# Reading a minibinder interface on an Adineta F-BAR protein

The target is an F-BAR domain-containing protein from Adineta, and the sequence shown may be just one domain of it.

Target sequence: MTEQFRDCFVGEKGYDALKKLMRSGNELCTDIAKCWQERYDVEIAYAKGLRKNSEAFQKLAGRSKGSLVEALTTVSTQTNNESEAHNLLANVLLNKISLPMKNLTDTQSKARKPVNKEN

Starting design: QSKIEKKIFVFAIFQLLMSGQPELAEKVLEKLSKMLDPETDREIRKIFEKFRDDKGLSLTEKVKLFAEMLDVVSR

Computed backbone of the complex, before any changes:
């Protein structure tokens, strides 16, 4: 095997390794963005559950007497406040993390496609 | 990417503050600070200190501070 032949294979392997590294990095960013999207879904579902739970406590307060009314109303109000906070958190994660990362990976994927087309 | 790392650190800081672990949150803040210019670092520290020290913050207000930190590191 000649030095020119080994240099040729190293050059081809170098090109392939660079292309694989760039694709691997884009795939990682895509997977990270998917994890943020998944966290958004969890927060939305949690906020929905808390909202329904808050309404259940409020109905029980309406069927209650004395100090139990105040206690159940407090739990209901605080549960609703928690629901609103998690809904806001979900929207922050989507709009400030997940979507910007997805847009970045889409741009990087398009930029690589024209280079790979000639090889 | 640097922007991605900054946002991950900001979320980790948020999680640690929400779980009552301000000393660990500060350690993560020091790592984030190494990635920021001095003005951005100053702004982040001001928001961090408000989050850590203001005992009257509602949950919604804490989420808004988290959003502010994300905005600051994204500039």
């Amino acid at each position: 095997m000649t030095e020119q032949f080994r240099d040729c294979f190293v050059g081809e392997k170098g090109y392939d390794a660079l292309k694989k590294l760039m694709r691997s990095g884009n795939e990682l960013c895509t997977d990270i963005a998917k994890c943020w999207q998944e966290r958004y879904d969890v927060e939305i579902a949690y906020a929905k559950g808390l909202r329904k739970n808050s309404e259940a406590f409020q109905k029980l307060a309406g069927r209650s007497k004395g100090s139990l009314v105040e206690a159940l109303t407090t739990v209901s109000t605080q549960t609703n406040n928690e629901s609103e906070a998690h809904n806001l958190l979900a929207n922050v994660l989507l709009n400030k993390i997940s979507l910007p990362m997805k847009n970045l990976t889409d741009t990087q994927s398009k930029a690589r496609k024209p280079v790979n087309k000639e090889n | 990417q640097s922007k991605i790392e900054k946002k991950i650190f900001v979320f980790a800081i948020f999680q640690l503050l929400m779980s009552g672990q301000p000393e660990l949150a500060e350690k993560v803040l020091e790592k984030l600070s190494k990635m920021l210019d001095p003005e951005t670092d100053r702004e982040i520290r001001k928001i961090f200190e408000k989050f850590r020290d203001d005992k009257g913050l509602s949950l919604t207000e804490k989420v808004k501070l988290f959003a502010e930190m994300l905005d600051v590191v994204s500039r």

The 75-residue binder sets its first and fourth helices against a helical, largely hydrophobic face of the target. From helix 1, I4 rests on target M101, F11 on target W36 and L93, and F14 on target L89, while K7 hydrogen bonds to the backbone of target K96. From helix 4, L59, V63, K64, F66, A67 and L70 cover the target between E82 and I97, and D71 forms a salt bridge with target K96.

All structures and changes in binding described here are computed predictions, not measurements. Each mutant is compared with the parent, the best design up to that point. Mutations are always in the binder.

## Mutant 1

F to D at position 66 ranks far lower. The parent's ring, on helix 4, lies against target L89, V92 and L93, whereas the mutant has no reliable predicted pose. A short, charged side chain is probably a poor partner for this greasy patch. The starting design remains the parent.

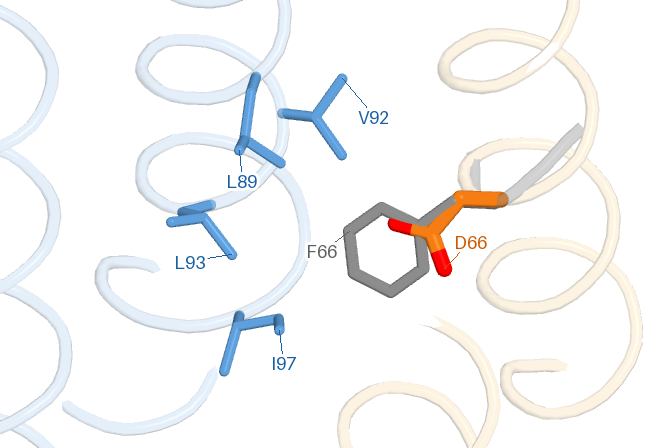
F to D at position 66, laid onto the parent's pose near target L89, V92, L93 and I97, with the old side chain gray, the new one orange and target residues blue. Only one of the repeated predictions is pictured each time, with dashes for its possible hydrogen bonds; a bond that most other predictions lack is treated as absent in the text.

## Mutant 2

S to N at position 2 leaves the ranking about the same. Neither small polar residue, at the start of helix 1, makes steady contact with the target. The parent is kept.

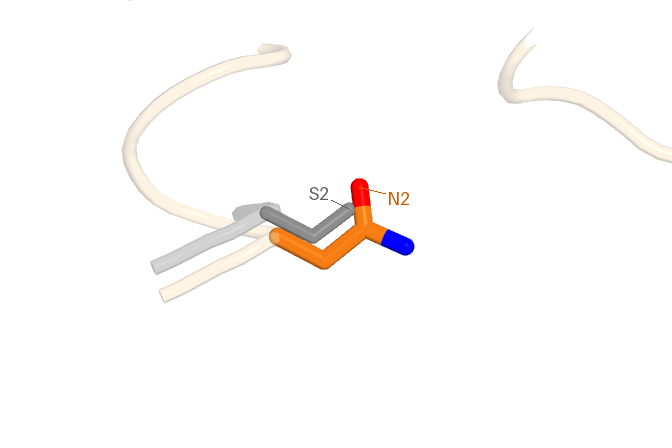
S to N at position 2, with no target residue close enough to draw.

## Mutant 3

With E to Q at position 68, predicted binding is essentially unchanged. This helix 4 position engages the target in neither form, so its charge seems dispensable. The mutation is not kept.

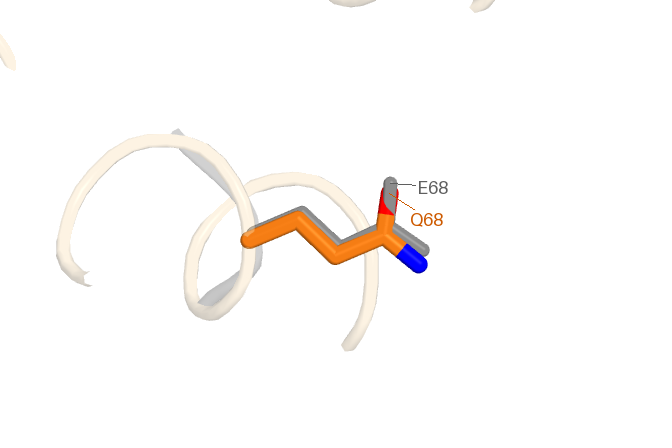
E to Q at position 68, with no target residue nearby.

## Mutant 4

This mutant combines Q to E at position 15, L to I at 59, F to L at 66 and L to Q at 70. Predicted binding is much weaker.

On helix 1, E15 gains a salt bridge with target R39. On helix 4, however, I59 loses target E82, L66 reaches only target V92, and A67 slips off that same valine. Q70 still lies against target K96 and I97, but is more polar. Lost hydrophobic packing plausibly outweighs the new charge pair, though no single mutation can be blamed. The parent stays.

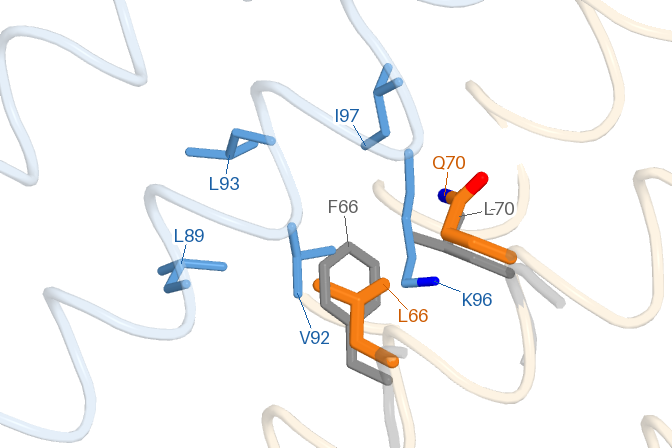
F to L at position 66 and L to Q at 70, beside target L89, V92, L93, K96 and I97.

## Mutant 5

Together, K to V at position 3, I to F at 4, L to A at 59 and A to S at 67 rank higher.

Where I4 met only target M101, the larger F4 spreads across P100, M101 and L104. S67 stays against target V92 and adds a hydrogen bond to K96. Position 3 has no steady contact before or after, and A59 gives up target E82 and only grazes A85. Elsewhere, F11 gains target R39 and L70 loses target K96. The broader packing and the hydrogen bond could each help, but neither is tested alone. This mutant becomes the parent, with all four mutations.

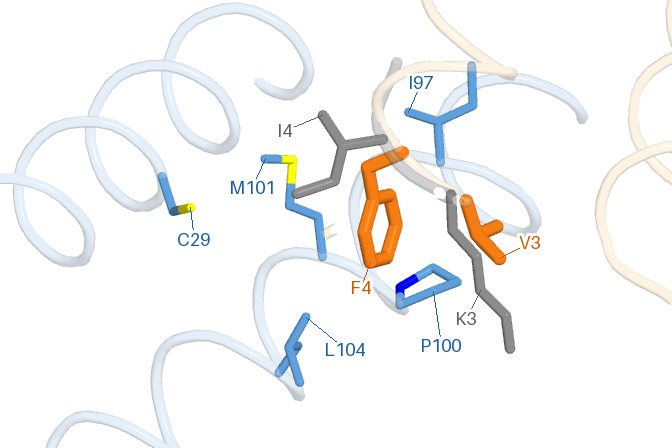
I to F at position 4 and K to V at 3, near target C29, I97, P100, M101 and L104.

## Mutant 6

Predicted binding is weaker with F to L at position 4, F to W at 11, Q to L at 15 and F to L at 66.

L4 trades target P100 and L104 for I32, keeping M101. The bulkier W11 adds target L89, while L15, like the glutamine, only brushes target R39. L66 again loses target L89 and L93. The tryptophan may partly fill that gap, but its effect cannot be separated from the others. None of these mutations carries forward.

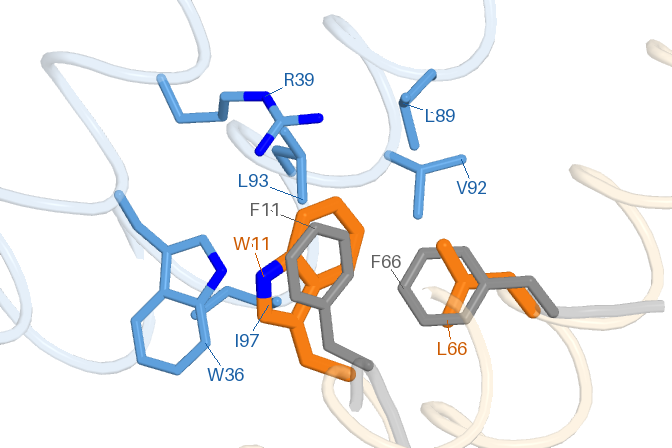
F to W at position 11 and F to L at 66, among target W36, R39, L89, V92, L93 and I97.

## Mutant 7

T to V at position 60 ranks about level with the parent. The threonine, on helix 4, skims target A85 and L88, and the similarly shaped valine settles against E84 and A85. Closer contact here brings no evident benefit, and the parent is retained.

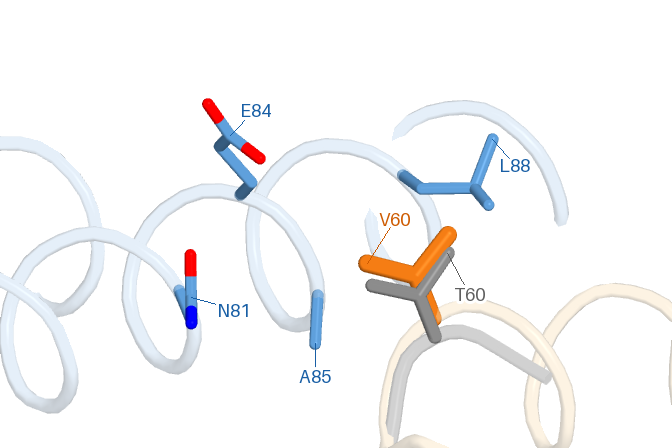
T to V at position 60, beside target N81, E84, A85 and L88.

## Mutant 8

F to A at position 66 makes predicted binding far weaker. Alanine's methyl group has no steady hold on target L89, V92 or L93. Since no charge is introduced, the loss of the ring itself appears costly. The parent keeps F66.

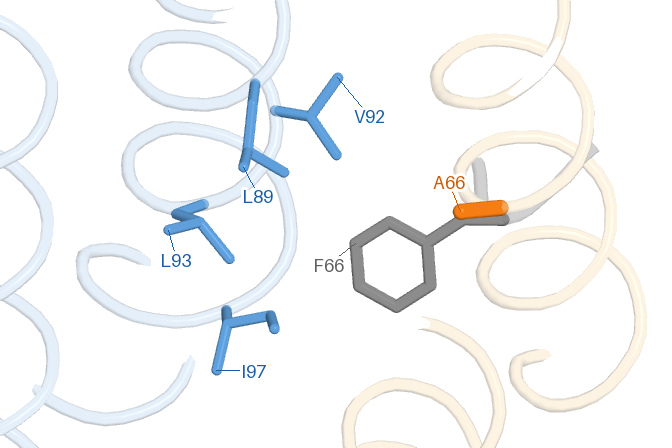
F to A at position 66, facing target L89, V92, L93 and I97.

## Mutant 9

The mutant with F to I at position 66 ranks much lower. Isoleucine is strongly hydrophobic, yet it too loses steady contact with target L89, V92 and L93. The patch seems to need phenylalanine's reach and flat shape as well as its greasiness. The parent is unchanged.

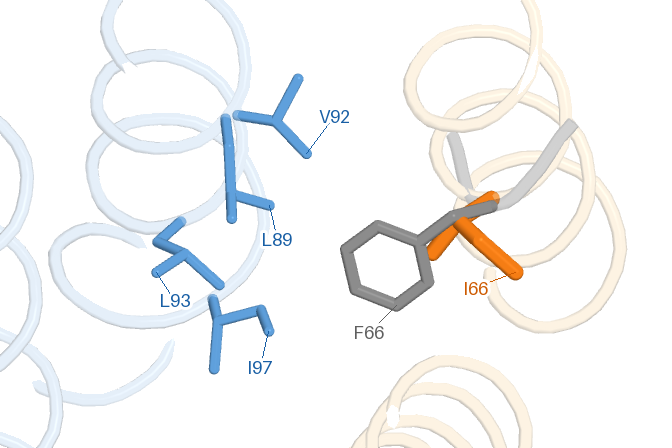
F to I at position 66, facing target L89, V92, L93 and I97.

## Mutant 10

With F to M at position 11, predicted binding is much weaker. Methionine still meets target W36 and L93 but loses R39. That small difference hardly explains so large a drop; perhaps a rigid ring fits against the target's tryptophan better than a flexible chain does. F11 stays.

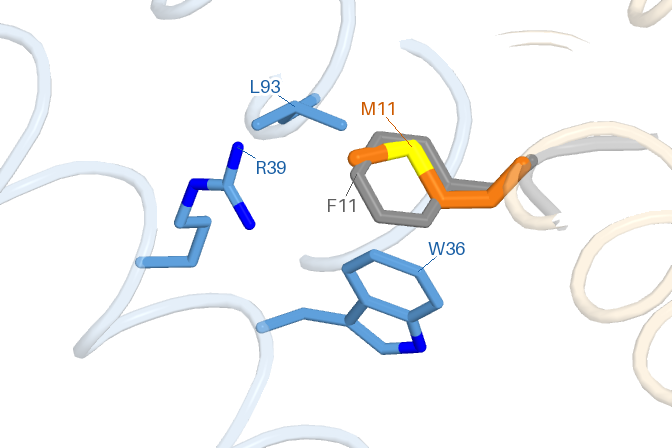
F to M at position 11, against target W36, R39 and L93.

## Mutant 11

D to A at position 41 makes no clear difference to the ranking. The position is on helix 3, and neither residue holds a contact with the target. The parent stands.

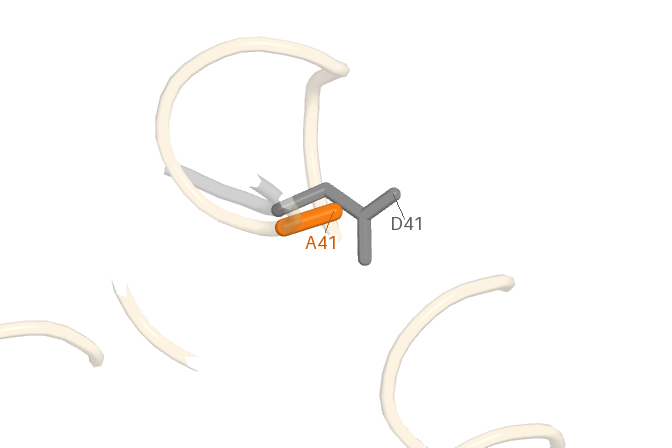
D to A at position 41, with no target residue in range.

## Mutant 12

L to K at position 16 gives stronger predicted binding. Neither side chain at this helix 1 position steadily touches the target, so the contacts do not explain the gain. Lysine might suit the binder's own surface better, but that is conjecture. This mutant becomes the parent.

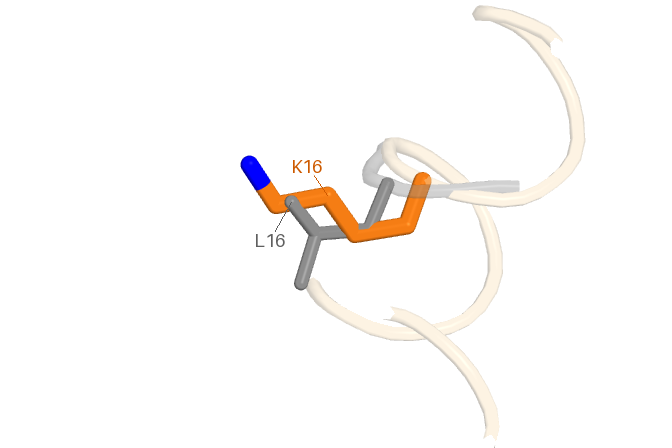
L to K at position 16, with no target residue close enough to show.

## Mutant 13

The combination of Q to E at position 1, K to G at 64, S to I at 67 and L to H at 70 ranks far lower.

In the parent, Q1 grazes target L104, K64 rests on target L88, S67 meets target V92 and K96, and L70 covers target I97. The mutant has no dependable pose, so its contacts cannot be read. Glycine may loosen helix 4, isoleucine lacks serine's hydrogen-bonding hydroxyl, and histidine is more polar than leucine. Any of these could contribute, and the whole set is dropped.

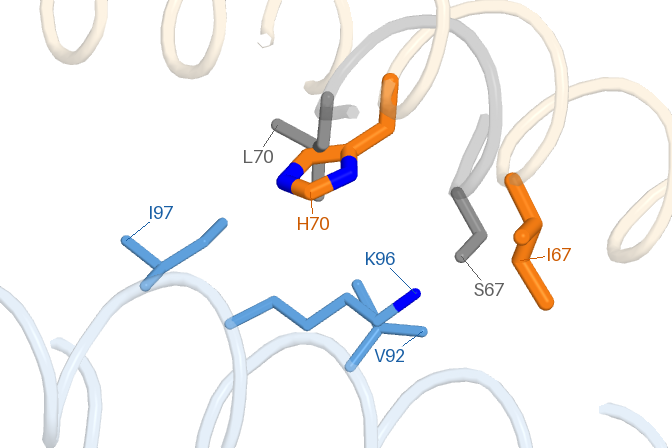
L to H at position 70 and S to I at 67, near target V92, K96 and I97.

## Mutant 14

Here the mutations are F to M at position 4, K to Y at 7, F to Y at 11 and L to Q at 70. Predicted binding is far weaker.

M4 shifts from target P100 and L104 toward C29 and I32, keeping M101. Y7 lies on target I97 and M101 but gives up lysine's hydrogen bond to the K96 backbone, which Q70 now bonds to instead. Y11 keeps target W36 and L93 and adds a hydrogen bond to R39. The new polar groups may cost more to bury than their bonds repay, though the cause is not isolated. The parent stays.

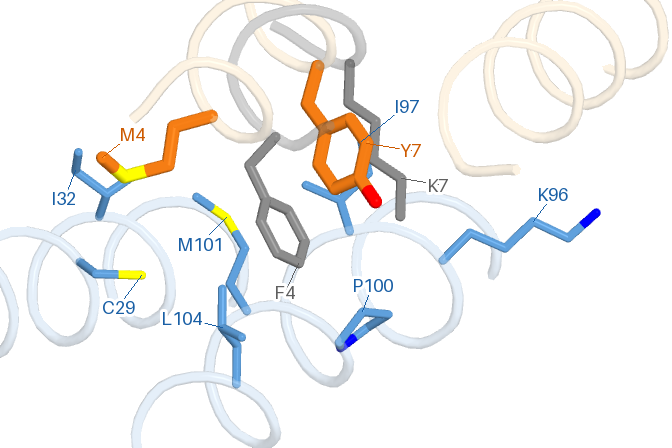
F to M at position 4 and K to Y at 7, near target C29, I32, K96, I97, P100, M101 and L104.

## Mutant 15

E to Q at position 61 ranks much like the parent. Although on helix 4, this position has no steady target partner with or without its charge. The mutation is set aside.

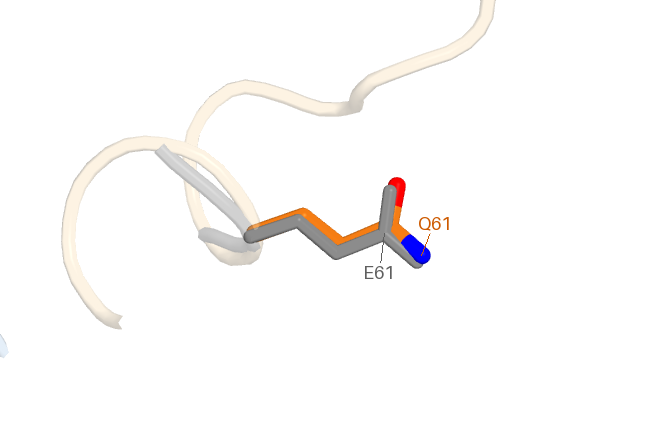
E to Q at position 61, with no target residue nearby.

## Mutant 16

F to M at position 4, E to I at 5, K to P at 55 and T to K at 60 together leave predicted binding about the same.

M4 holds only target M101, and K60 leans on target L88, which the threonine merely brushed. Position 5 and loop position 55 remain without steady contacts. Unless another mutation compensates, the wider footprint of F4 is not essential, which cautions against crediting it for the gain in mutant 5. The parent is kept.

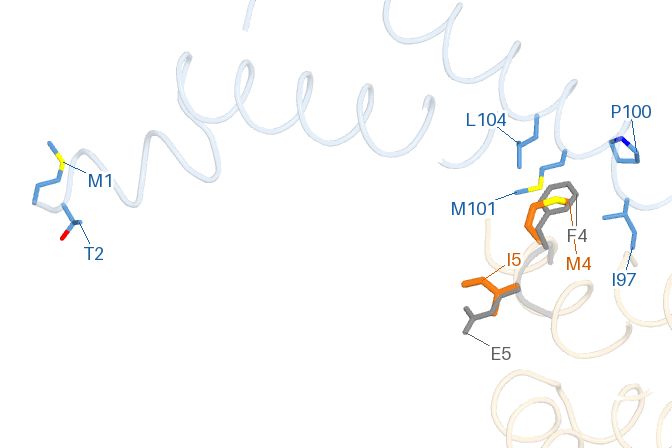
F to M at position 4 and E to I at 5, near target M1, T2, I97, P100, M101 and L104.

## Mutant 17

T to V at position 60, now on the parent carrying K16, again ranks about the same. Valine rests on target E84 and A85, replacing light contacts with N81, E84, A85 and L88. This edge of the site seems tolerant, and T60 remains.

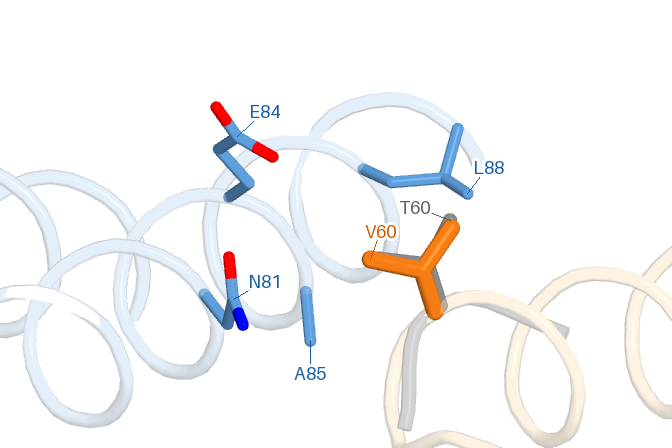
T to V at position 60, alongside target N81, E84, A85 and L88.

## Mutant 18

Predicted binding holds steady with S to A at position 19. Neither residue at this helix 1 position keeps contact with the target, so the hydroxyl appears unimportant. The parent stays.

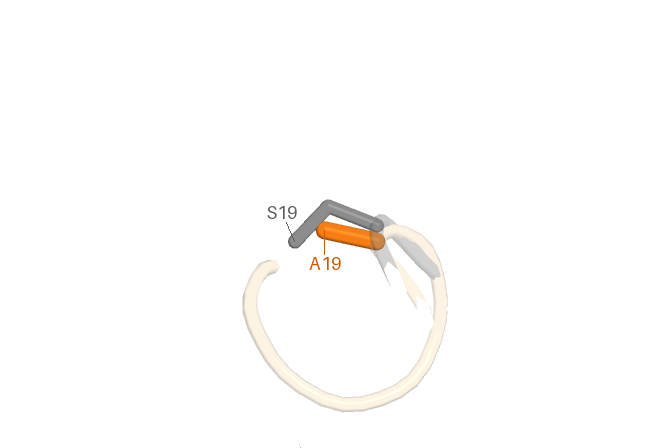
S to A at position 19, with no target residue in range.

## The final design

The best design overall is mutant 12, which ranks higher than the start and has a confidently predicted interface. It carries K to V at position 3, I to F at 4, L to K at 16, L to A at 59 and A to S at 67.

Final sequence: QSVFEKKIFVFAIFQKLMSGQPELAEKVLEKLSKMLDPETDREIRKIFEKFRDDKGLSATEKVKLFSEMLDVVSR

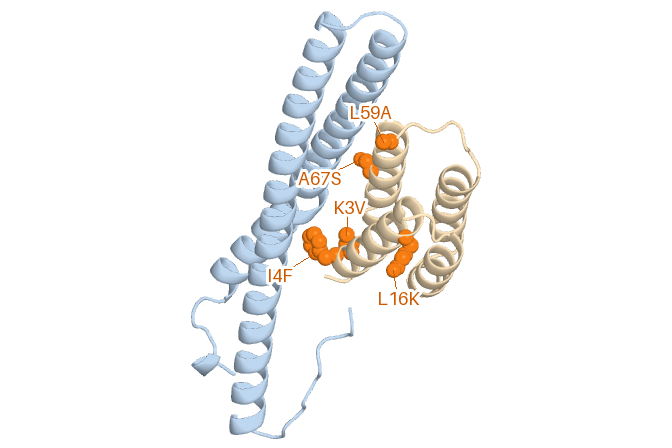
The final complex, with the target pale blue, the binder pale orange and side chains that differ from the start as orange spheres.

## What this target wants

The predictions most clearly favor phenylalanine at binder positions 66, against target L89, V92 and L93, and 11, against target W36 and L93. Aspartate, alanine or isoleucine at 66, or methionine at 11, each ranks far lower on its own. Binder F14 and V63 extend the hydrophobic cover over target L89, though neither is varied.

Around this core, the favored design has a hydrophobic residue at position 4 on target M101, K64 on target L88 and L70 on target I97. Target K96 is met by polar partners: binder K7 at its backbone, S67 through a hydrogen bond and D71 through a salt bridge. Their individual contributions are untested. Position 60 is tolerant, and lysine is favored over leucine at 16 for reasons the contacts do not reveal.

The predictions argue against giving up either key ring, and they warrant caution with polar replacements for binder L70, which appear only in combinations that rank far lower. A new salt bridge or hydrogen bond to target R39 does not rescue the mutants that gain one.